The target is the Halobacterial output domain-containing protein from Halomicrobium zhouii.

Target sequence: MLHTQPMERPVDRVLAAVAAAEETDLLSLQPPLGDVVDADALNALVSGSQDRAGADVTVQFTYRGHDVTVGPDGDVELQ

Starting nanobody, numbered sequentially along the chain: QVQLQESGGGLVQAGGSLRLSCAASGSTFRIYLMGWYRQAPGKQRELVAHSAKTGMLIYADSVKGRFTISRDNAKNTVYLQMNSLKPEDTAVYYCNAVERFSRDDEEDYWGQGTQVTVSS

Modelled complex:
Amino acid sequence: MLHTQPMERPVDRVLAAVAAAEETDLLSLQPPLGDVVDADALNALVSGSQDRAGADVTVQFTYRGHDVTVGPDGDVELQ
Amino acid sequence: QVQLQESGGGLVQAGGSLRLSCAASGSTFRIYLMGWYRQAPGKQRELVAHSAKTGMLIYADSVKGRFTISRDNAKNTVYLQMNSLKPEDTAVYYCNAVERFSRDDEEDYWGQGTQVTVSS
Repeated sequence: MLHTQPMERPVDRVLAAVAAAEETDLLSLQPPLGDVVDADALNALVSGSQDRAGADVTVQFTYRGHDVTVGPDGDVELQ
Repeated sequence: QVQLQESGGGLVQAGGSLRLSCAASGSTFRIYLMGWYRQAPGKQRELVAHSAKTGMLIYADSVKGRFTISRDNAKNTVYLQMNSLKPEDTAVYYCNAVERFSRDDEEDYWGQGTQVTVSS
């Protein structure tokens, strides 16, 4: 069903990308992503320009040893 | 309360570099974001970069790859290394710190601003 691929939240995209890269279950990832980033802020940045920011932004952090980059479109890159 | 002191602004030729510093003092325990906004004449203030206490970094797309934010937690100081400067980077740069108590309970602190002028 085409609607089974909704616009995912950036937090969910990060978790999915890391789980895929490590070939592990998404629910087993530790620590919780929320310990590393502000999940609400990350999700808000990708759903559009933040009123506060006034610009498109890129977010960077390290999670489970991956250097994660999240662009303004919600695209996740791992290194 | 939190007080912010910026330094490092000035006049530089295009292609040059500057390093901004912002030191926080006072009750800094709940600060989770520190960084910079900028405002050019006749324009709205815009984010340049933030550094979260968690290590998350946020960059405006217009400065990504040219600017690097870093933080010294021992000094409660954040730095902005600005490379490959362009005339469009000319603005007053304001240090910003954000305390967060909950999603709906945040408080902002602002520095006085430091002028960065990039000549062509």

Every structure and binding outcome described here is a computational prediction rather than a measurement.

Problem 1. What does D108Q, in the binder's CDR3, do to the starting design?

Solution. It is predicted to impair binding, so the start remains the running best. D108 forms a salt bridge with target R52, whereas neutral glutamine finds no lasting partner. Binder L47 also loses its backbone hydrogen bond and packing with target A53, suggesting that the charge pair helps hold this target loop against the framework.

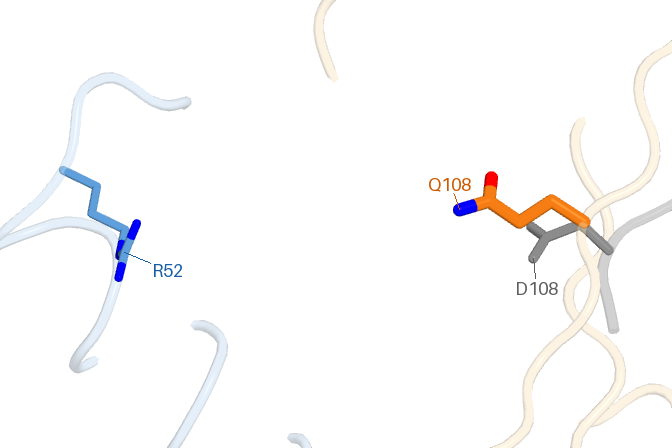
D108Q beside target R52, with the old side chain in gray, the new one in orange and the target in blue. Here and below, any dashes link polar atoms that lie close in one sampled model; some don't hold up in repeat predictions, and the text doesn't count them.

Problem 2. How does L57N/Y59F, in CDR2, compare with the running best?

Solution. It ranks about the same and is not kept. Binder positions 57 and 59 retain their backbone hydrogen bonds to target Q60 and T58, respectively, and phenylalanine lies against Q60 as tyrosine does. Pairing with this target strand uses main-chain atoms, which probably explains the tolerance.

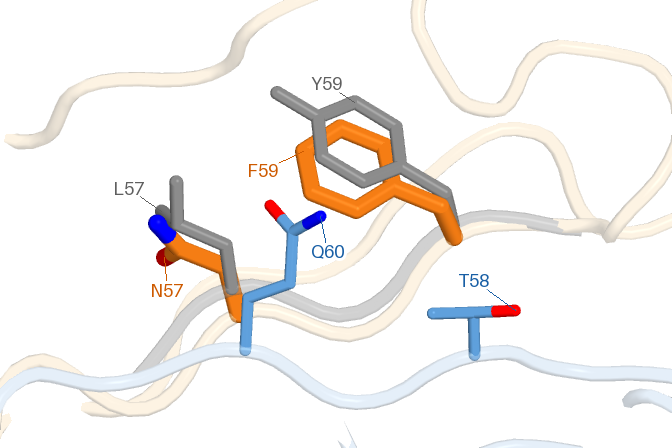
L57N/Y59F with target T58 and Q60.

Problem 3. What follows from lengthening a CDR2 side chain with T54Q?

Solution. Predicted binding is essentially unchanged, and threonine stays. T54 only grazes target V36, while glutamine rests against V36 and V37 and hydrogen-bonds to the backbone of D38. The cost of ordering a flexible side chain may offset these added contacts.

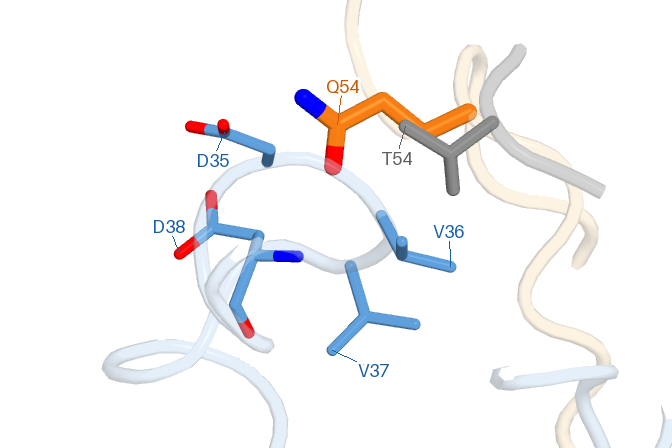
T54Q with target D35, V36, V37 and D38.

Problem 4. How does the design fare with Y32N/N96Y, in CDR1 and CDR3?

Solution. The modelled interface deteriorates, and the pair is dropped. The faint contacts of binder Y32 with target D38 and binder N96 with target R52 disappear. Binder M56 gains packing with target D38 and A41, and binder I58 trades target L45 for A41, but binder L47 loses its hold on target A53. The binder seems to shift, though neither mutation can be blamed individually.

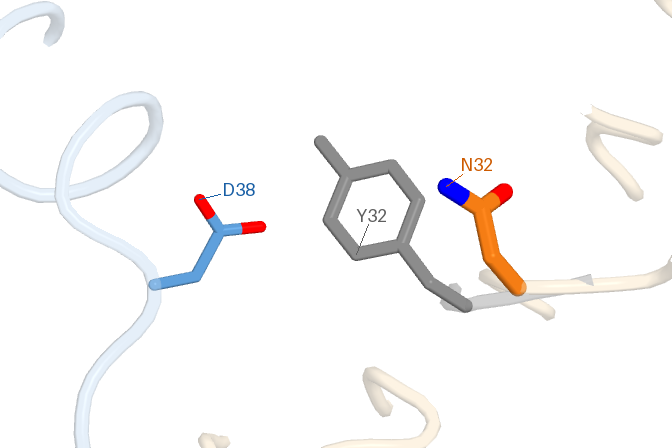
Y32N with target D38.

Problem 5. Where does T54N/R103H, in CDR2 and CDR3, rank?

Solution. It ranks roughly level with the running best, which stands. Asparagine turns a light touch on target V36 into a hydrogen bond to its backbone, while histidine gives up the salt bridge from binder R103 to target D40. The gain and loss may cancel, or both may matter little.

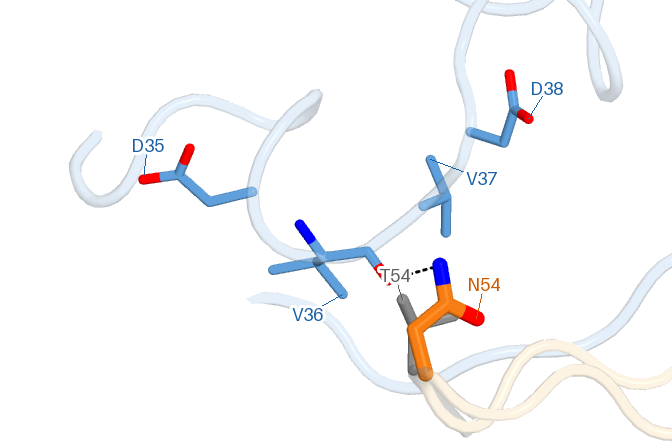
T54N beside target residues D35 to D38.

Problem 6. What is the effect of H50R/Y59N, both in CDR2?

Solution. The variant ranks lower and is set aside. N59 keeps the backbone bond to target T58 but replaces ring packing on target Q60 with a hydrogen bond. R50, like histidine, only brushes target R52. Binder D108 loses its salt bridge to that arginine, binder L47 its bond to target A53, and binder K64 its packing with target T58. Repulsion between the arginines and removal of the ring are both plausible causes.

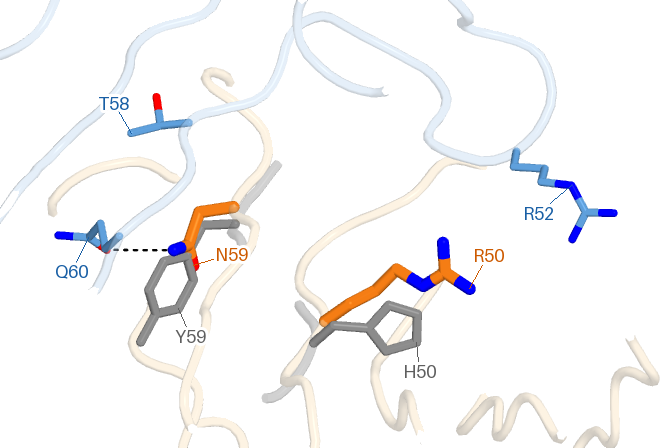
H50R/Y59N with target R52, T58 and Q60.

Problem 7. What happens when CDR3 receives V98L/D108N?

Solution. This step is predicted to impair binding and is not carried forward. Binder position 98 loses its slight contact with target R52, position 108 loses its salt bridge, and L47 again parts from target A53. Asparagine has aspartate's size without its charge, so the resemblance to D108Q suggests that charge matters, although V98L may contribute.

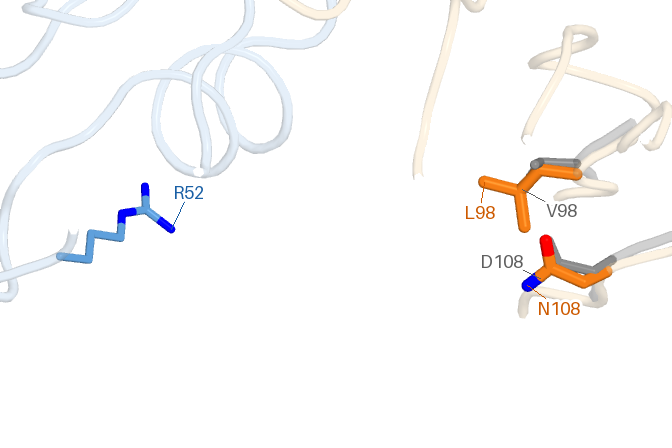
V98L/D108N with target R52.

Problem 8. How does the interface respond to G55D/Y59F, in CDR2?

Solution. The modelled interface improves, and this becomes the running best. F59 preserves tyrosine's backbone bond to target T58 and packing with Q60. Binder G55 skims target Q60, and aspartate extends that marginal contact to F61. The neutral result with Y59F in step 2 hints at a role for G55D, but neither is tested alone, and the contacts do not explain the gain.

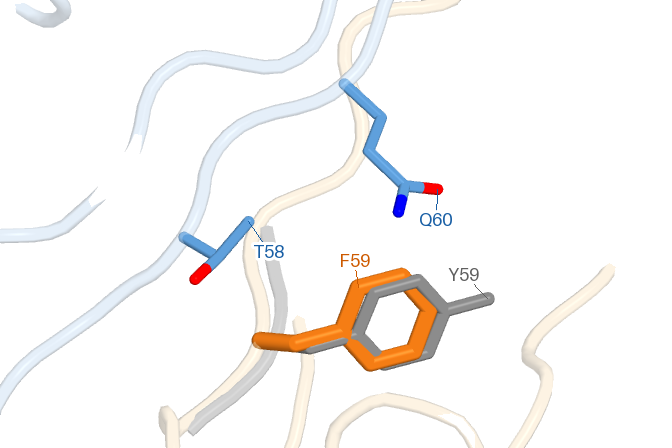
Y59F with target T58 and Q60.

Problem 9. What does D55W, in CDR2, do to this running best?

Solution. It ranks far lower, so aspartate stays. Binder D55 sits at the edge of target Q60 and F61, but with tryptophan the binder cannot be placed reliably on the target. The large ring may not fit there, though there are no dependable contacts to confirm this.

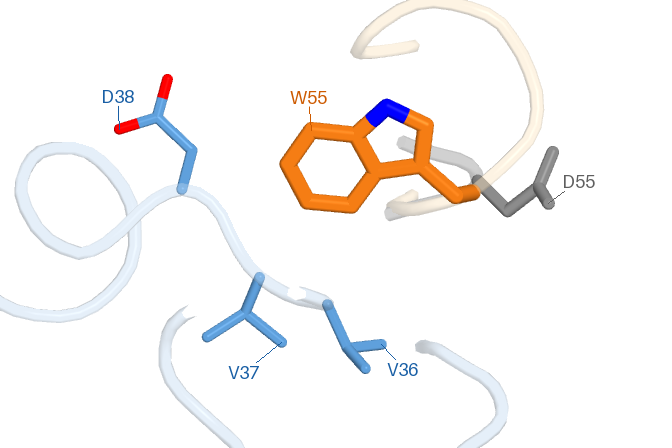
D55W with target V36, V37 and D38.

Problem 10. What comes of removing a CDR2 side chain with T54G?

Solution. The mutation is predicted to improve binding and joins G55D/Y59F in the running best. Going into this step, T54 hydrogen-bonds to the backbone of target V36, which glycine hardly reaches. However, neighbouring binder D55 now settles against target F61 and hydrogen-bonds to the backbone and side chain of target T62. Glycine's small size or backbone freedom may let the loop seat better.

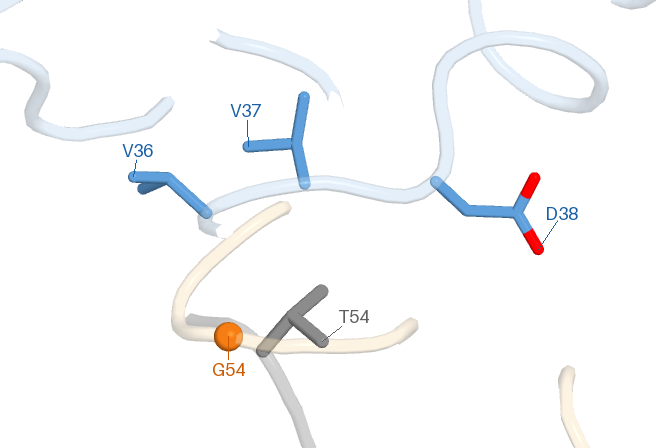
T54G with target V36, V37 and D38.

Problem 11. How does the CDR2 mutation I58N fare?

Solution. The modelled interface deteriorates sharply, and isoleucine is retained. I58 nestles among target L45, V57 and V59, a hydrophobic patch between helix and strand. Asparagine yields no trustworthy binding arrangement, probably because burying a polar amide there sacrifices hydrogen bonds to water without replacing them.

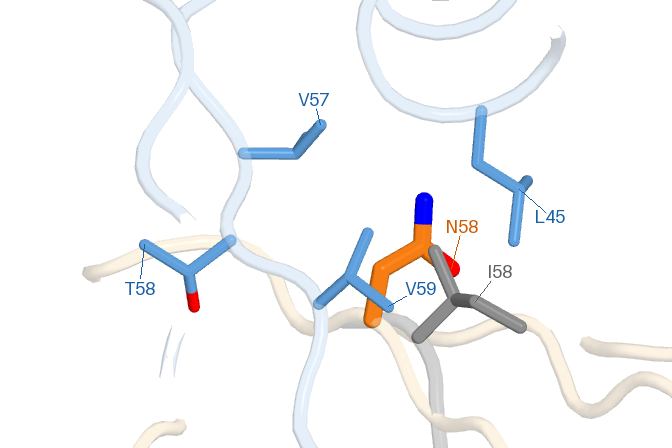
I58N with target L45, V57, T58 and V59.

Problem 12. What is the result of Y32N/E99L, in CDR1 and CDR3?

Solution. The design ranks higher, and both mutations are carried forward. Binder Y32 grazes target D38 and A41, while N32 grazes only D38, and neither residue at binder position 99 has a persistent partner. Elsewhere, binder L33 and F101 gain packing with target A41, as does binder L47 with target L45, while binder D55 loses its packing and bonds with target F61 and T62. The benefit appears indirect, through a closer fit to the helix, and cannot be assigned to either mutation alone.

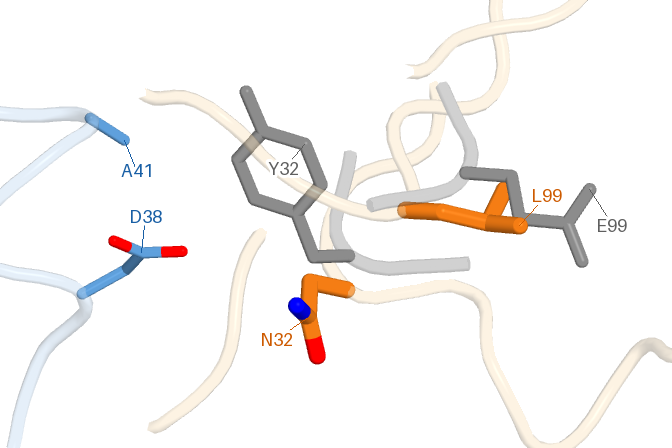
Y32N/E99L with target D38 and A41.

Problem 13. Does D55S/R103K, in CDR2 and CDR3, alter the ranking?

Solution. It makes little difference, and the running best stands. Serine exchanges aspartate's glancing contacts for a hydrogen bond to the backbone of target T62. Binder R103 has no stable partner by now, whereas K103 makes a backbone hydrogen bond to target Q50. Binder Y37 gains packing with target R52, and binder M56 trades target F61 for D38. As in step 3, new hydrogen bonds need not bring a predicted gain.

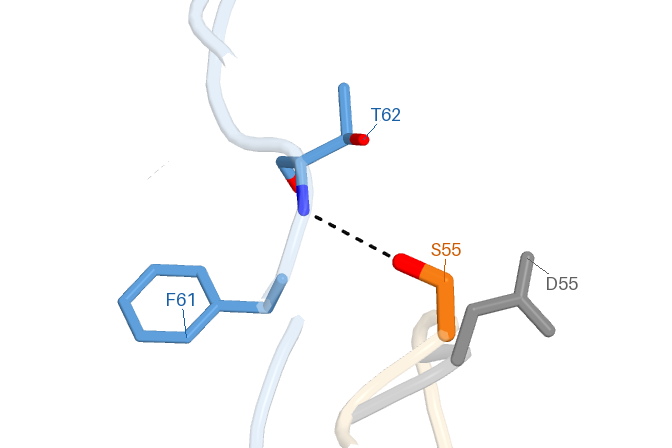
D55S with target F61 and T62.

Problem 14. How does G54N/F59Y, in CDR2, compare?

Solution. It is predicted to impair binding and is discarded. Asparagine loses glycine's light contacts with target V36 and F61, tyrosine keeps the backbone bond to target T58, and binder N32 gains a hydrogen bond to target D38. Losing glycine may undo the benefit of step 10, but an effect of the restored hydroxyl cannot be excluded.

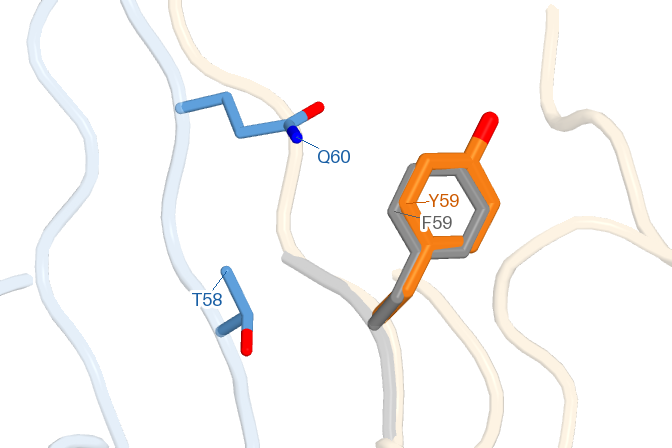
F59Y with target T58 and Q60.

Problem 15. What happens when L57A shortens a CDR2 side chain?

Solution. The ranking holds about steady, and leucine stays. Alanine maintains the backbone bond to target Q60, supporting the idea that this position works through its main chain. Binder K53 gains contact with target D35, and binder D55 with target F61 and T62, while binder L47 and M56 lose packing with target L45 and F61, respectively.

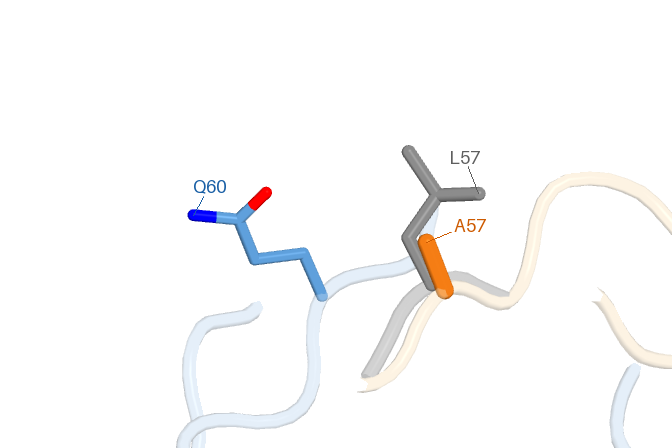
L57A with target Q60.

Problem 16. What does K53R/V98I, in CDR2 and CDR3, do?

Solution. The modelled interface is about as good as before, and the pair is not adopted. K53 hydrogen-bonds to the backbone of target G34 and lies along V36 and V37. Arginine swaps that packing for further bonds to the target backbone at D35 and V37, perhaps an even trade. I98, like valine, just brushes target R52, and binder M56 loses packing with target A41.

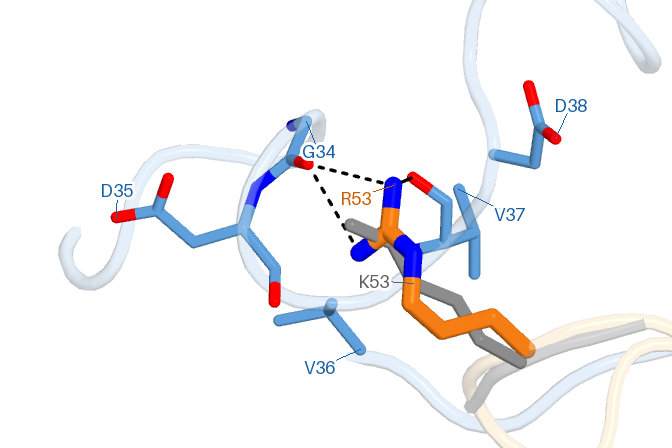
K53R with target residues G34 to D38.

Problem 17. Where does G54N/V98N, in CDR2 and CDR3, rank?

Solution. It ranks lower and is not kept. N54 presses on target V36, which glycine only skims, and binder position 98 remains at the fringe of target R52. Binder L33 and L47 lose their packing with target A41 and L45, and binder K53 its bond to target G34. This fits a preference for glycine at position 54, although V98N may share responsibility.

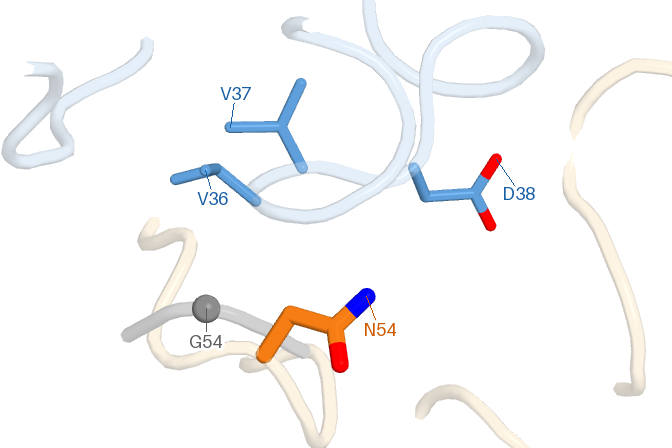
G54N with target V36, V37 and D38.

The overall best is the design from step 12, carrying Y32N/T54G/G55D/Y59F/E99L. It ranks far higher than the start, and its interface is predicted with confidence.

Final sequence: QVQLQESGGGLVQAGGSLRLSCAASGSTFRINLMGWYRQAPGKQRELVAHSAKGDMLIFADSVKGRFTISRDNAKNTVYLQMNSLKPEDTAVYYCNAVLRFSRDDEEDYWGQGTQVTVSS

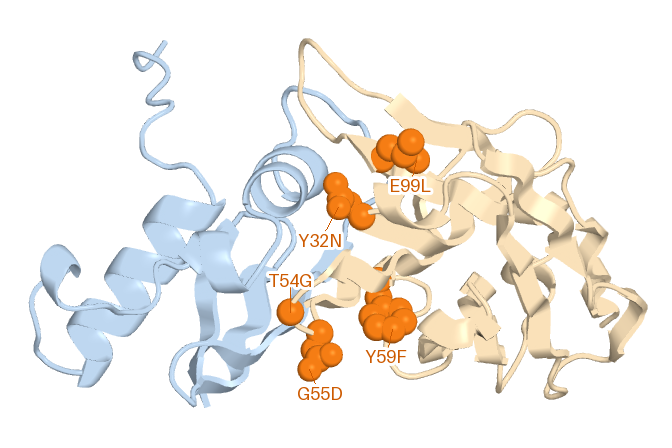
The final complex, with the target in pale blue, the binder in pale orange and side chains that differ from the start as orange spheres.

The predictions favor a binder whose backbone at positions 57, 59 and 61 pairs with target Q60, T58 and D56. Position 57 tolerates small or polar side chains, while the best designs keep an aromatic ring at 59. Beside this pairing, hydrophobic side chains cover the target's helix and strand: binder I58 meets target L45, V57 and V59, binder M56 meets target V37, A41, L42, V59 and F61, and binder L33, L47 and F101 add packing on the helix.

Around that core, the predictions favor negative charge facing target R52, supplied by binder D108 and, in the final design, E106, along with the backbone bond from binder L47 to target A53. They also favor glycine at binder position 54, next to a small polar residue at 55. They argue against a neutral amide at 108 and, most strongly, against a polar residue such as asparagine at 58 or a bulky one such as tryptophan at 55.